Mutating a minibinder against an ASCH domain-containing protein

The target was an ASCH domain-containing protein from the TACK group.

Target sequence: MGKRRSKITFSLFEPIKYLIENEEVYTIRPQRSKVIDENGVYIYYKGMRIGKGKKERVGSVARLGKWKVIKKDKTVVDLDEFVDKSGFKTVKDWIKAVITVNKRMPAFLQLYRVVVEELDYEKDELLKALIGLEKEGGSENDRKM

Starting binder: QEEEEEGGEESAEESEKVVKEIRAEYTPKELKLIEKRLRKMAAEDGVKYSKKNSNQYFLMFLIVSKNFLEEQQ

Nothing here was measured in a lab; the structures and the effects on binding are all computational predictions.

The first variant was E4→D/Y26→F/D45→F/M60→N. Binder E4 had rested on target K7, Y26 had hydrogen-bonded to the target K66 backbone, D45 had formed a salt bridge with target K96, and M60 had lain against target I95 and I99. The change seemed to hurt predicted binding badly. No reliable complex emerged, possibly because polar links and hydrophobic packing were removed together.

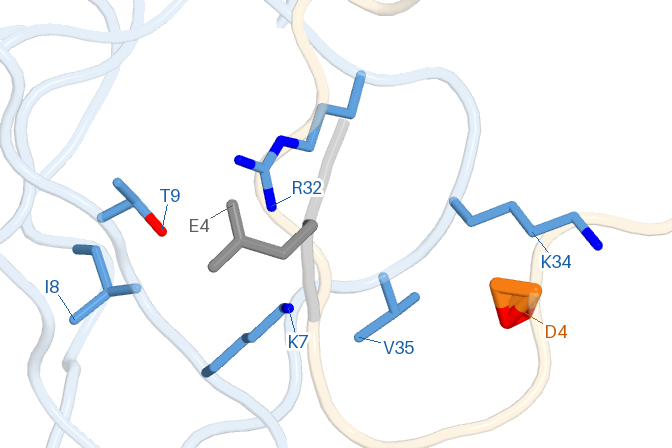
E4→D overlaid on the earlier pose near target K7 and R32, with the old side chain gray, the new one orange and target residues blue. Here and below, any dashes link polar atoms that lie close in one sampled model; the discussion ignores those that don't recur across predictions.

Next, again from the starting design, came E44→W/L62→Y. Binder E44 had paired with target K92, and L62 had shared a backbone hydrogen bond with target L64. Think of this pair as a large predicted downgrade. The binder could not be placed with confidence; the missing charge or the added aromatic bulk may have been responsible.

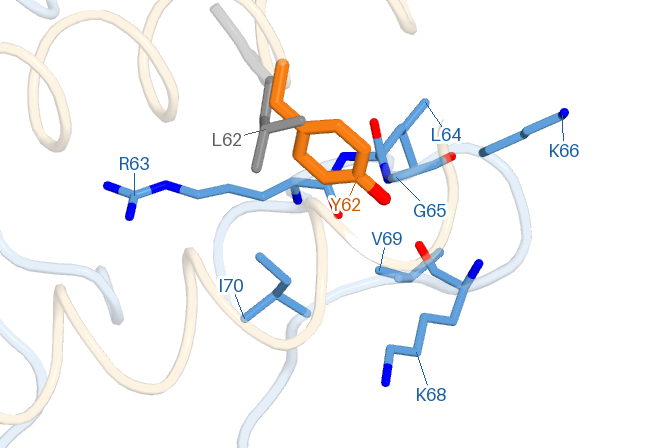
L62→Y on the earlier pose, beside target R63, L64 and G65.

In E10→G/Q56→P/L59→M, the original residues had together covered target R104 through F108, with Q56 also touching target I99. When these mutations were introduced, predicted binding declined sharply. The binding mode became uncertain. Glycine offers no side chain for packing, and proline probably disturbed the binder's fourth helix.

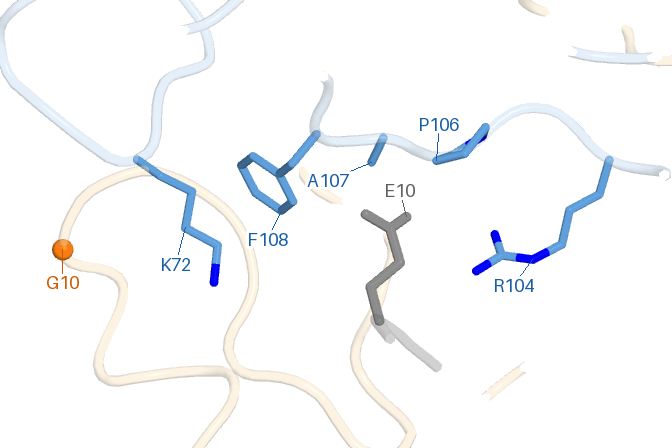
E10→G on the earlier pose, with target R104, P106, A107 and F108.

E5→D/E14→K/E44→L/I63→M altered light contacts with target R32 and F108, the salt bridge to target K92, and packing against target I95, respectively. The combination appeared to do considerable harm to modelled binding. With no dependable pose, the loss of acids near a basic surface is only one possible explanation.

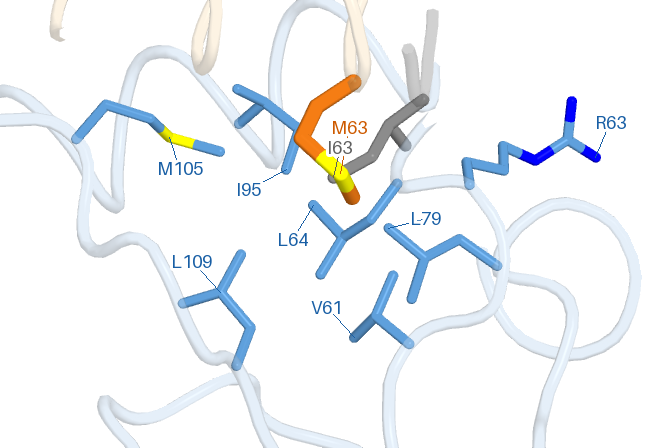
I63→M among target V61, I95, M105 and L109.

D45→Q/Q56→F replaced the acid paired with target K96 and the glutamine lying against target I99 and M105. This amounted to a major downgrade in computed binding. No convincing arrangement was found. Glutamine cannot preserve a salt bridge, and a rigid phenyl ring may have fitted poorly.

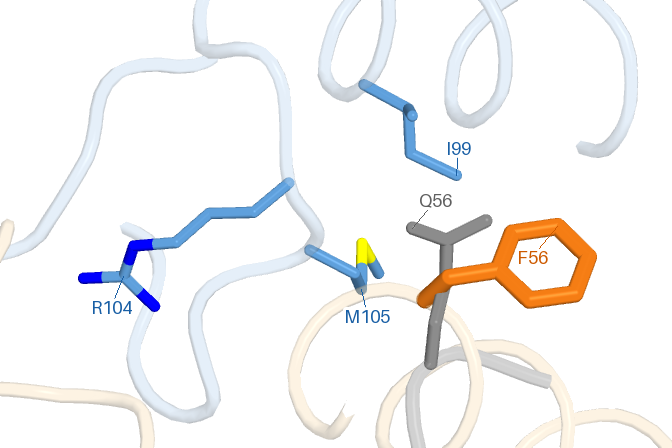
Q56→F on the earlier pose, near target I99, R104 and M105.

Then came E10→N/Y26→F/M60→L/K66→P. Binder E10 had hydrogen-bonded to the backbone of target A107 and F108, Y26 had touched target G65 and K66, and M60 had met target I95 and I99. The binder's own K66 had paired with target D78 and D80. With these mutations, predicted binding fell steeply. There was no trustworthy pose, perhaps because proline both removed a charge and strained the fifth helix.

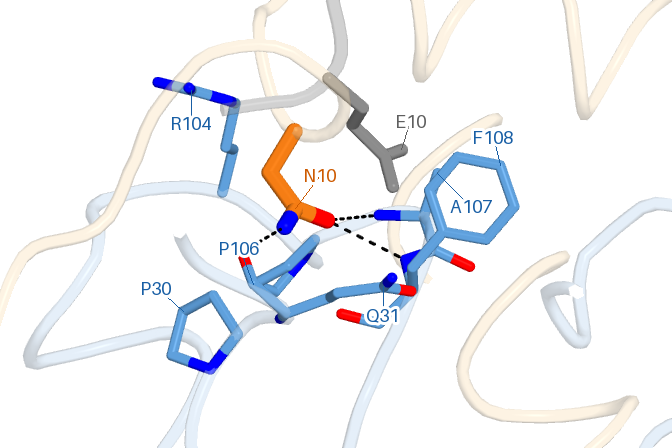
E10→N near target R104, P106, A107 and F108.

E10→V/E25→D changed glutamates that had hydrogen-bonded to the target backbone, E10 at target A107 and F108, and E25 at target K66 and W67. The change seemed to hurt in the prediction. In a shifted pose, V10 kept the backbone bond to target R104 but lost the other hydrogen bonds, while D25 had no lasting contact. Glutamate's polar tip and reach probably both mattered.

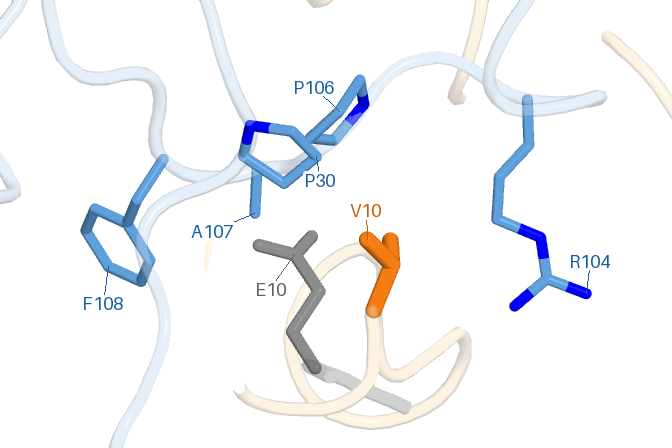
E10→V beside target R104 and P106.

Q56→F/L62→A/I63→L lay entirely in the binder's fourth helix, where Q56 had met target I99 and M105, L62 target L64, and I63 target I95. Consider it a severe downgrade to predicted binding. The model settled on no clear placement, which may mean this helix face no longer matched the target's shape.

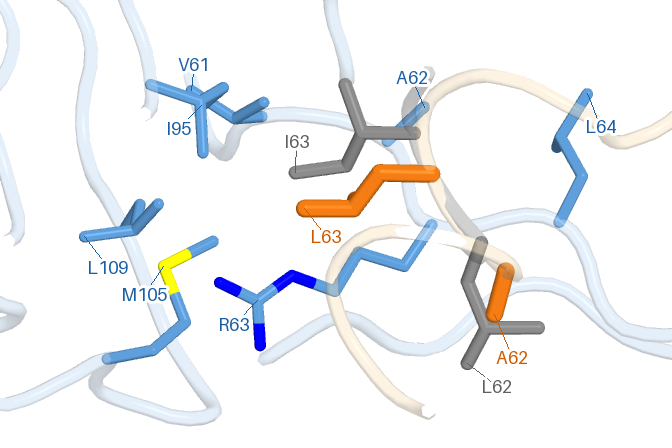
I63→L/L62→A on the earlier pose, with target V61, L64 and I95.

For E3→A/L59→P, binder E3 had only grazed target S6 and R32, whereas L59 had sat against target M105 and A107. Once both were introduced, computed binding dropped a long way. No credible complex remained. Proline within an interface helix is the likelier culprit, since it cannot donate a helical hydrogen bond.

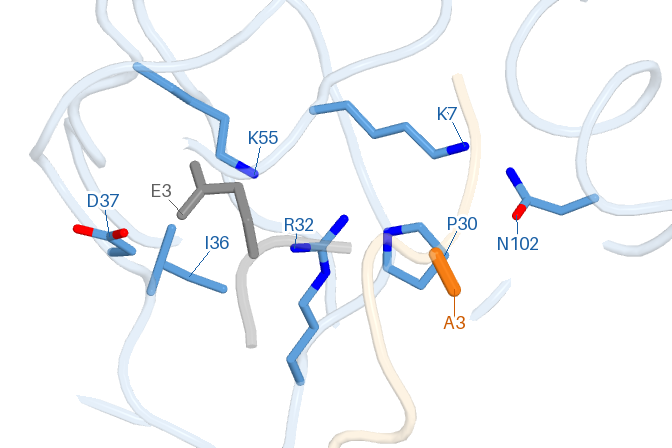
E3→A on the earlier pose, near target K7 and R32.

In G7→A/V18→Y/E25→D/K66→E, binder G7 had lacked a steady partner, V18 had touched target A107 and F108, E25 had held the backbone of target K66 and W67, and binder K66 had paired with target D78 and D80. The set seemed to weaken modelled binding. The pose moved, Y18 kept the same partners, and D25 found a salt bridge to target K68. However, E66 now sat near target D80, so charge repulsion plausibly contributed.

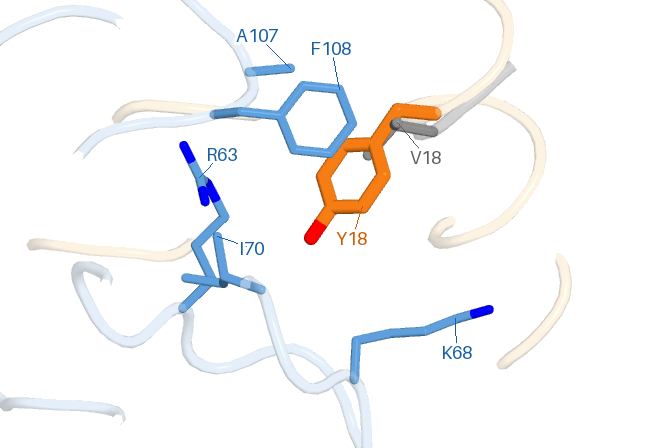
V18→Y beside target A107 and F108.

E3→Q/I22→Q/M41→L involved peripheral positions. Binder E3 had brushed target S6 and R32, I22 had brushed target G65 and I70, and M41 had made no consistent contact. Think of this as neutral for predicted binding; it was not kept. L41 engaged target K92 and binder D45 added packing against target K96, while Q3 lost contact, so small gains and losses may have cancelled.

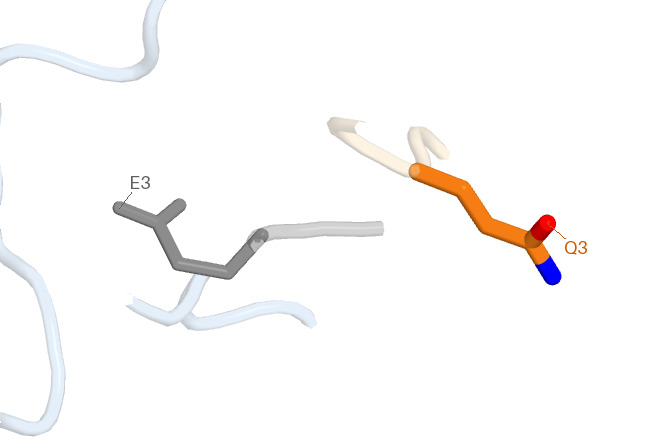
E3→Q, with the old binder overlaid on the new pose and no target residue close enough to draw.

V18→A/E25→K/L59→I/I63→L changed hydrophobic residues that had covered target I95, M105, A107 and F108, plus the glutamate at target K66 and W67. When they went in, expected binding declined drastically. The pose was unresolved. Thinner packing and a lysine facing a basic loop are both reasonable suspects.

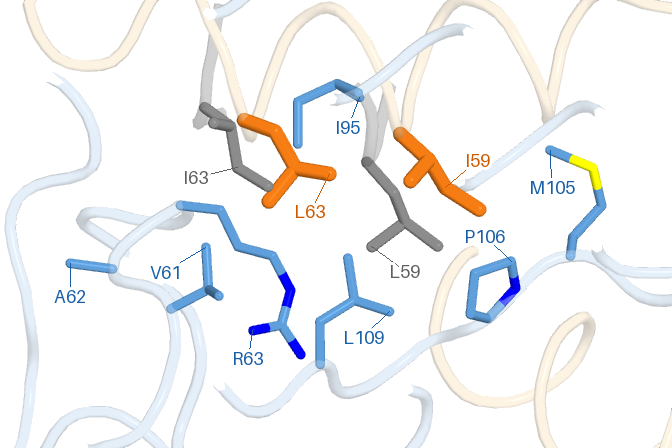
I63→L/L59→I near target V61, I95 and M105.

E3→Q/E14→D/E44→P/D45→E altered faint contacts with target S6, R32 and F108, along with the salt bridges to target K92 and K96. The change appeared very damaging to predicted binding. No reliable pose was available, but proline may have distorted the third helix, which presented both bridging acids.

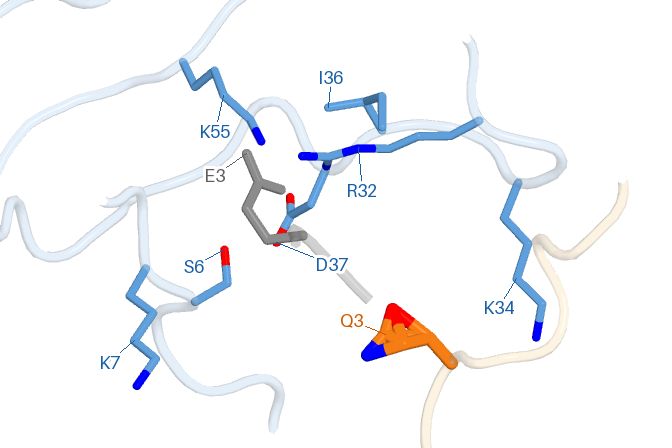
E3→Q on the earlier pose, near target S6, K7 and R32.

With E5→R/E10→D/I63→L, the old residues had respectively grazed target R32, gripped the target loop around A107, and leaned on target I95. Read this as a large predicted downgrade. The binder shifted, D10 gained a salt bridge to target R104 but lost its packing and the bond to target F108, and L63 reached target R63 and M105 as well. Those contacts do not readily explain so large a drop.

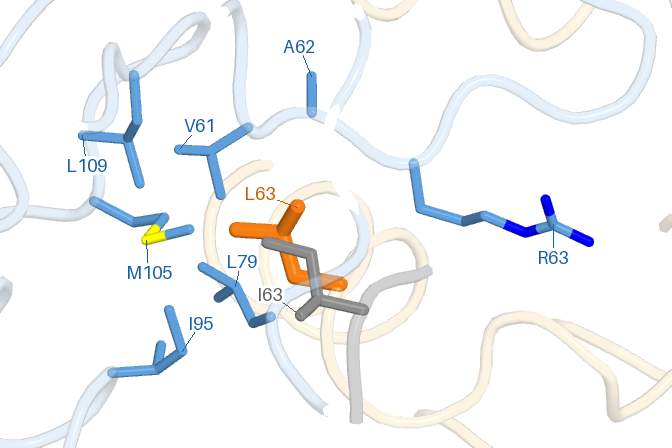
I63→L among target R63, I95 and M105.

I63→H/K66→R replaced the isoleucine on target I95 and the lysine that had touched target L64 and paired with target D78 and D80. When the pair was introduced, modelled binding declined. H63 made broader contacts, including a hydrogen bond to target R63, but R66 retained only target D78. Those losses, or the cost of burying a polar ring, may have outweighed the gains.

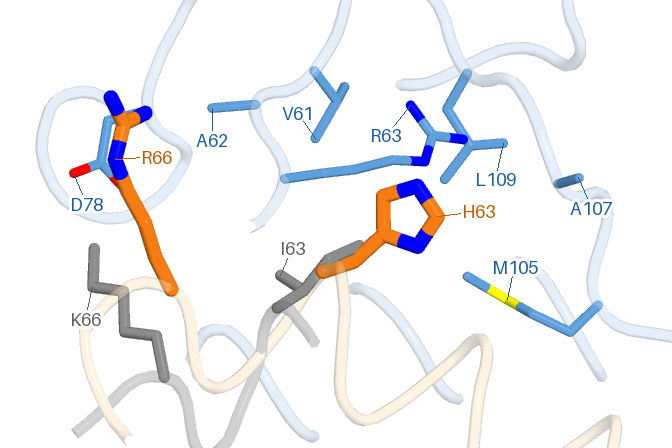
I63→H/K66→R with target V61, R63, D78 and M105.

A12→E/S65→H, still made on the starting design, changed residues with no persistent target contact. The change seemed to help predicted binding, and this became the best design so far. Neither new residue held a contact either, although the pose shifted and binder V64 gained packing against target I95. The benefit may have been indirect; the contacts leave its cause open.

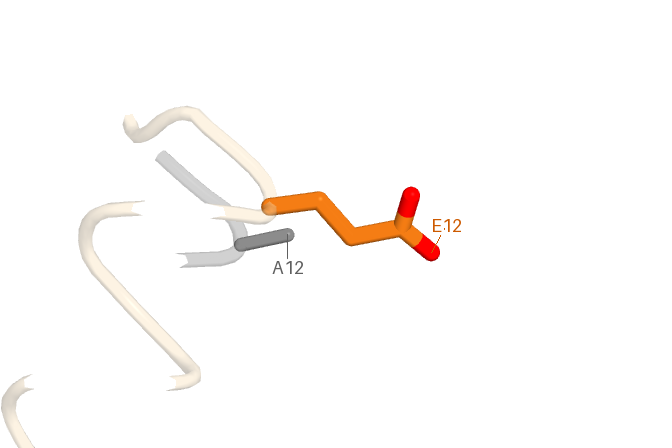
A12→E, with no target residue near enough to be shown.

On that background came Q1→M/S15→Q/M60→E. Binder Q1 had made a backbone hydrogen bond to target S11, S15 had hydrogen-bonded to target R104, and M60 had rested on target I95 and I99. Think of the set as a predicted upgrade, and it was carried forward. The pose shifted again and M1 made no stable contact. Q15 and binder Q56 now hydrogen-bonded to the target M105 backbone, while E60 kept target I99 and formed a salt bridge with target K96. Glutamate may suit this spot because its stem can pack while its tip meets the lysine.

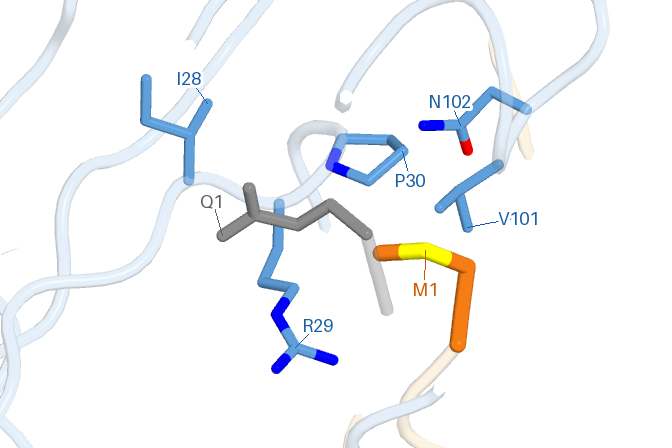
Q1→M near target R29, P30 and N102, with the old binder overlaid on the new pose.

E4→A/E9→L/S11→T/I63→V followed. By then, binder E4 touched target S6 and paired with target K55, E9 skimmed target R32 and R104, S11 had no regular partner, and I63 lay against target V61 and I95. When these entered the best design so far, predicted binding improved, and all were kept. A4 settled against target R29 and P30, L9 against target R104 and P106, and V63 added target M105. Binder E12 also reached target R104, and binder K66 met target A62 and R63. Closer nonpolar packing is a plausible reason, though no single mutation can take the credit.

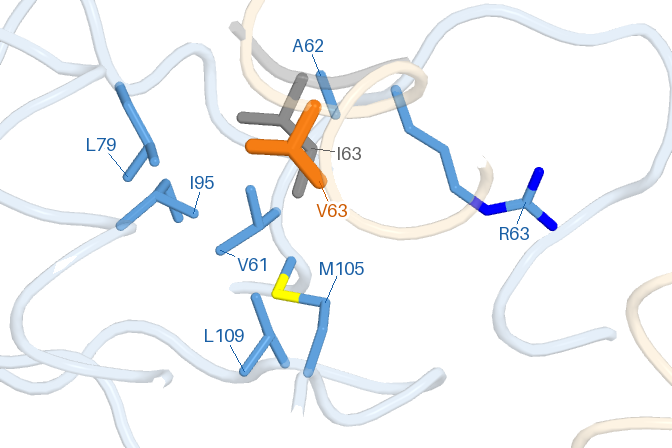
I63→V among target V61, I95 and M105.

A4→H/E44→M/L62→I was built on that design. Binder A4 had touched target R29 and P30, E44 had paired with target K92, and L62 had lain along target R63 and L64, with a backbone hydrogen bond to the latter. The change seemed to hurt computed binding and was dropped. H4 and I62 lost steady contact, M44 only brushed target K92, and binder F61 came away from target L64. The lost salt bridge and isoleucine's branching near the backbone could each have contributed.

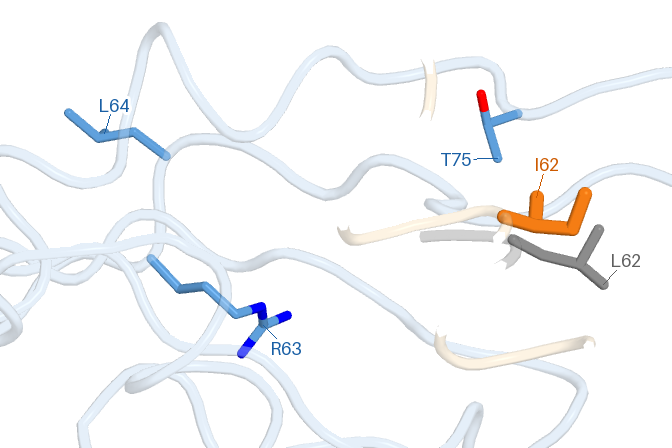
L62→I near target R63 and L64.

The best design overall therefore carried Q1→M/E4→A/E9→L/S11→T/A12→E/S15→Q/M60→E/I63→V/S65→H. It was predicted to bind far better than the start, with a confidently modelled interface.

Final binder: MEEAEEGGLETEEEQEKVVKEIRAEYTPKELKLIEKRLRKMAAEDGVKYSKKNSNQYFLEFLVVHKNFLEEQQ

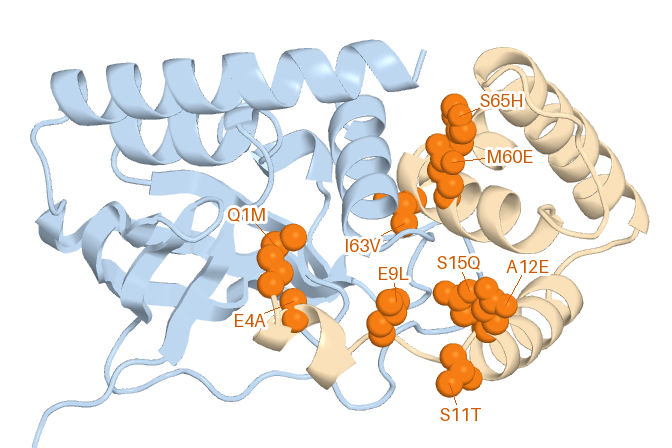
The whole final complex, with the target pale blue, the binder pale orange and side chains that differ from the start as orange spheres.

For this target, the predictions favored a hydrophobic center on the binder's fourth helix. L59 sat against target M105 and A107, F61 and L62 against target L64, V63 against target V61, I95 and M105, and V64 against target K92 and I95. L62 also supplied a backbone hydrogen bond. Compact, branched side chains seemed to suit position 63, since variants carrying leucine, methionine or histidine there all fared worse. Every variant combined mutations, so these preferences are inferences.

Around that center, the models favored complementary charges: acids at binder 44, 45 and 60 for target K92 and K96, and lysine at binder 66 for target D78 and D80. The target loop from R104 to F108 was best met by long polar residues able to reach its backbone, namely binder E10, Q15 and Q56, with nonpolar L9 and V18 alongside. Binder E25 and Y26 held the target loop around G65 and K66, and a small residue at binder 4 fitted against target R29 and P30.

The predictions argued against prolines in the interface helices, shortening binder E10 or E25, removing the salt-bridging acids at 44 and 45, putting phenylalanine at 56, and placing an acid opposite target D80. Extra contacts at one position were no guarantee of better predicted binding when established ones were lost elsewhere.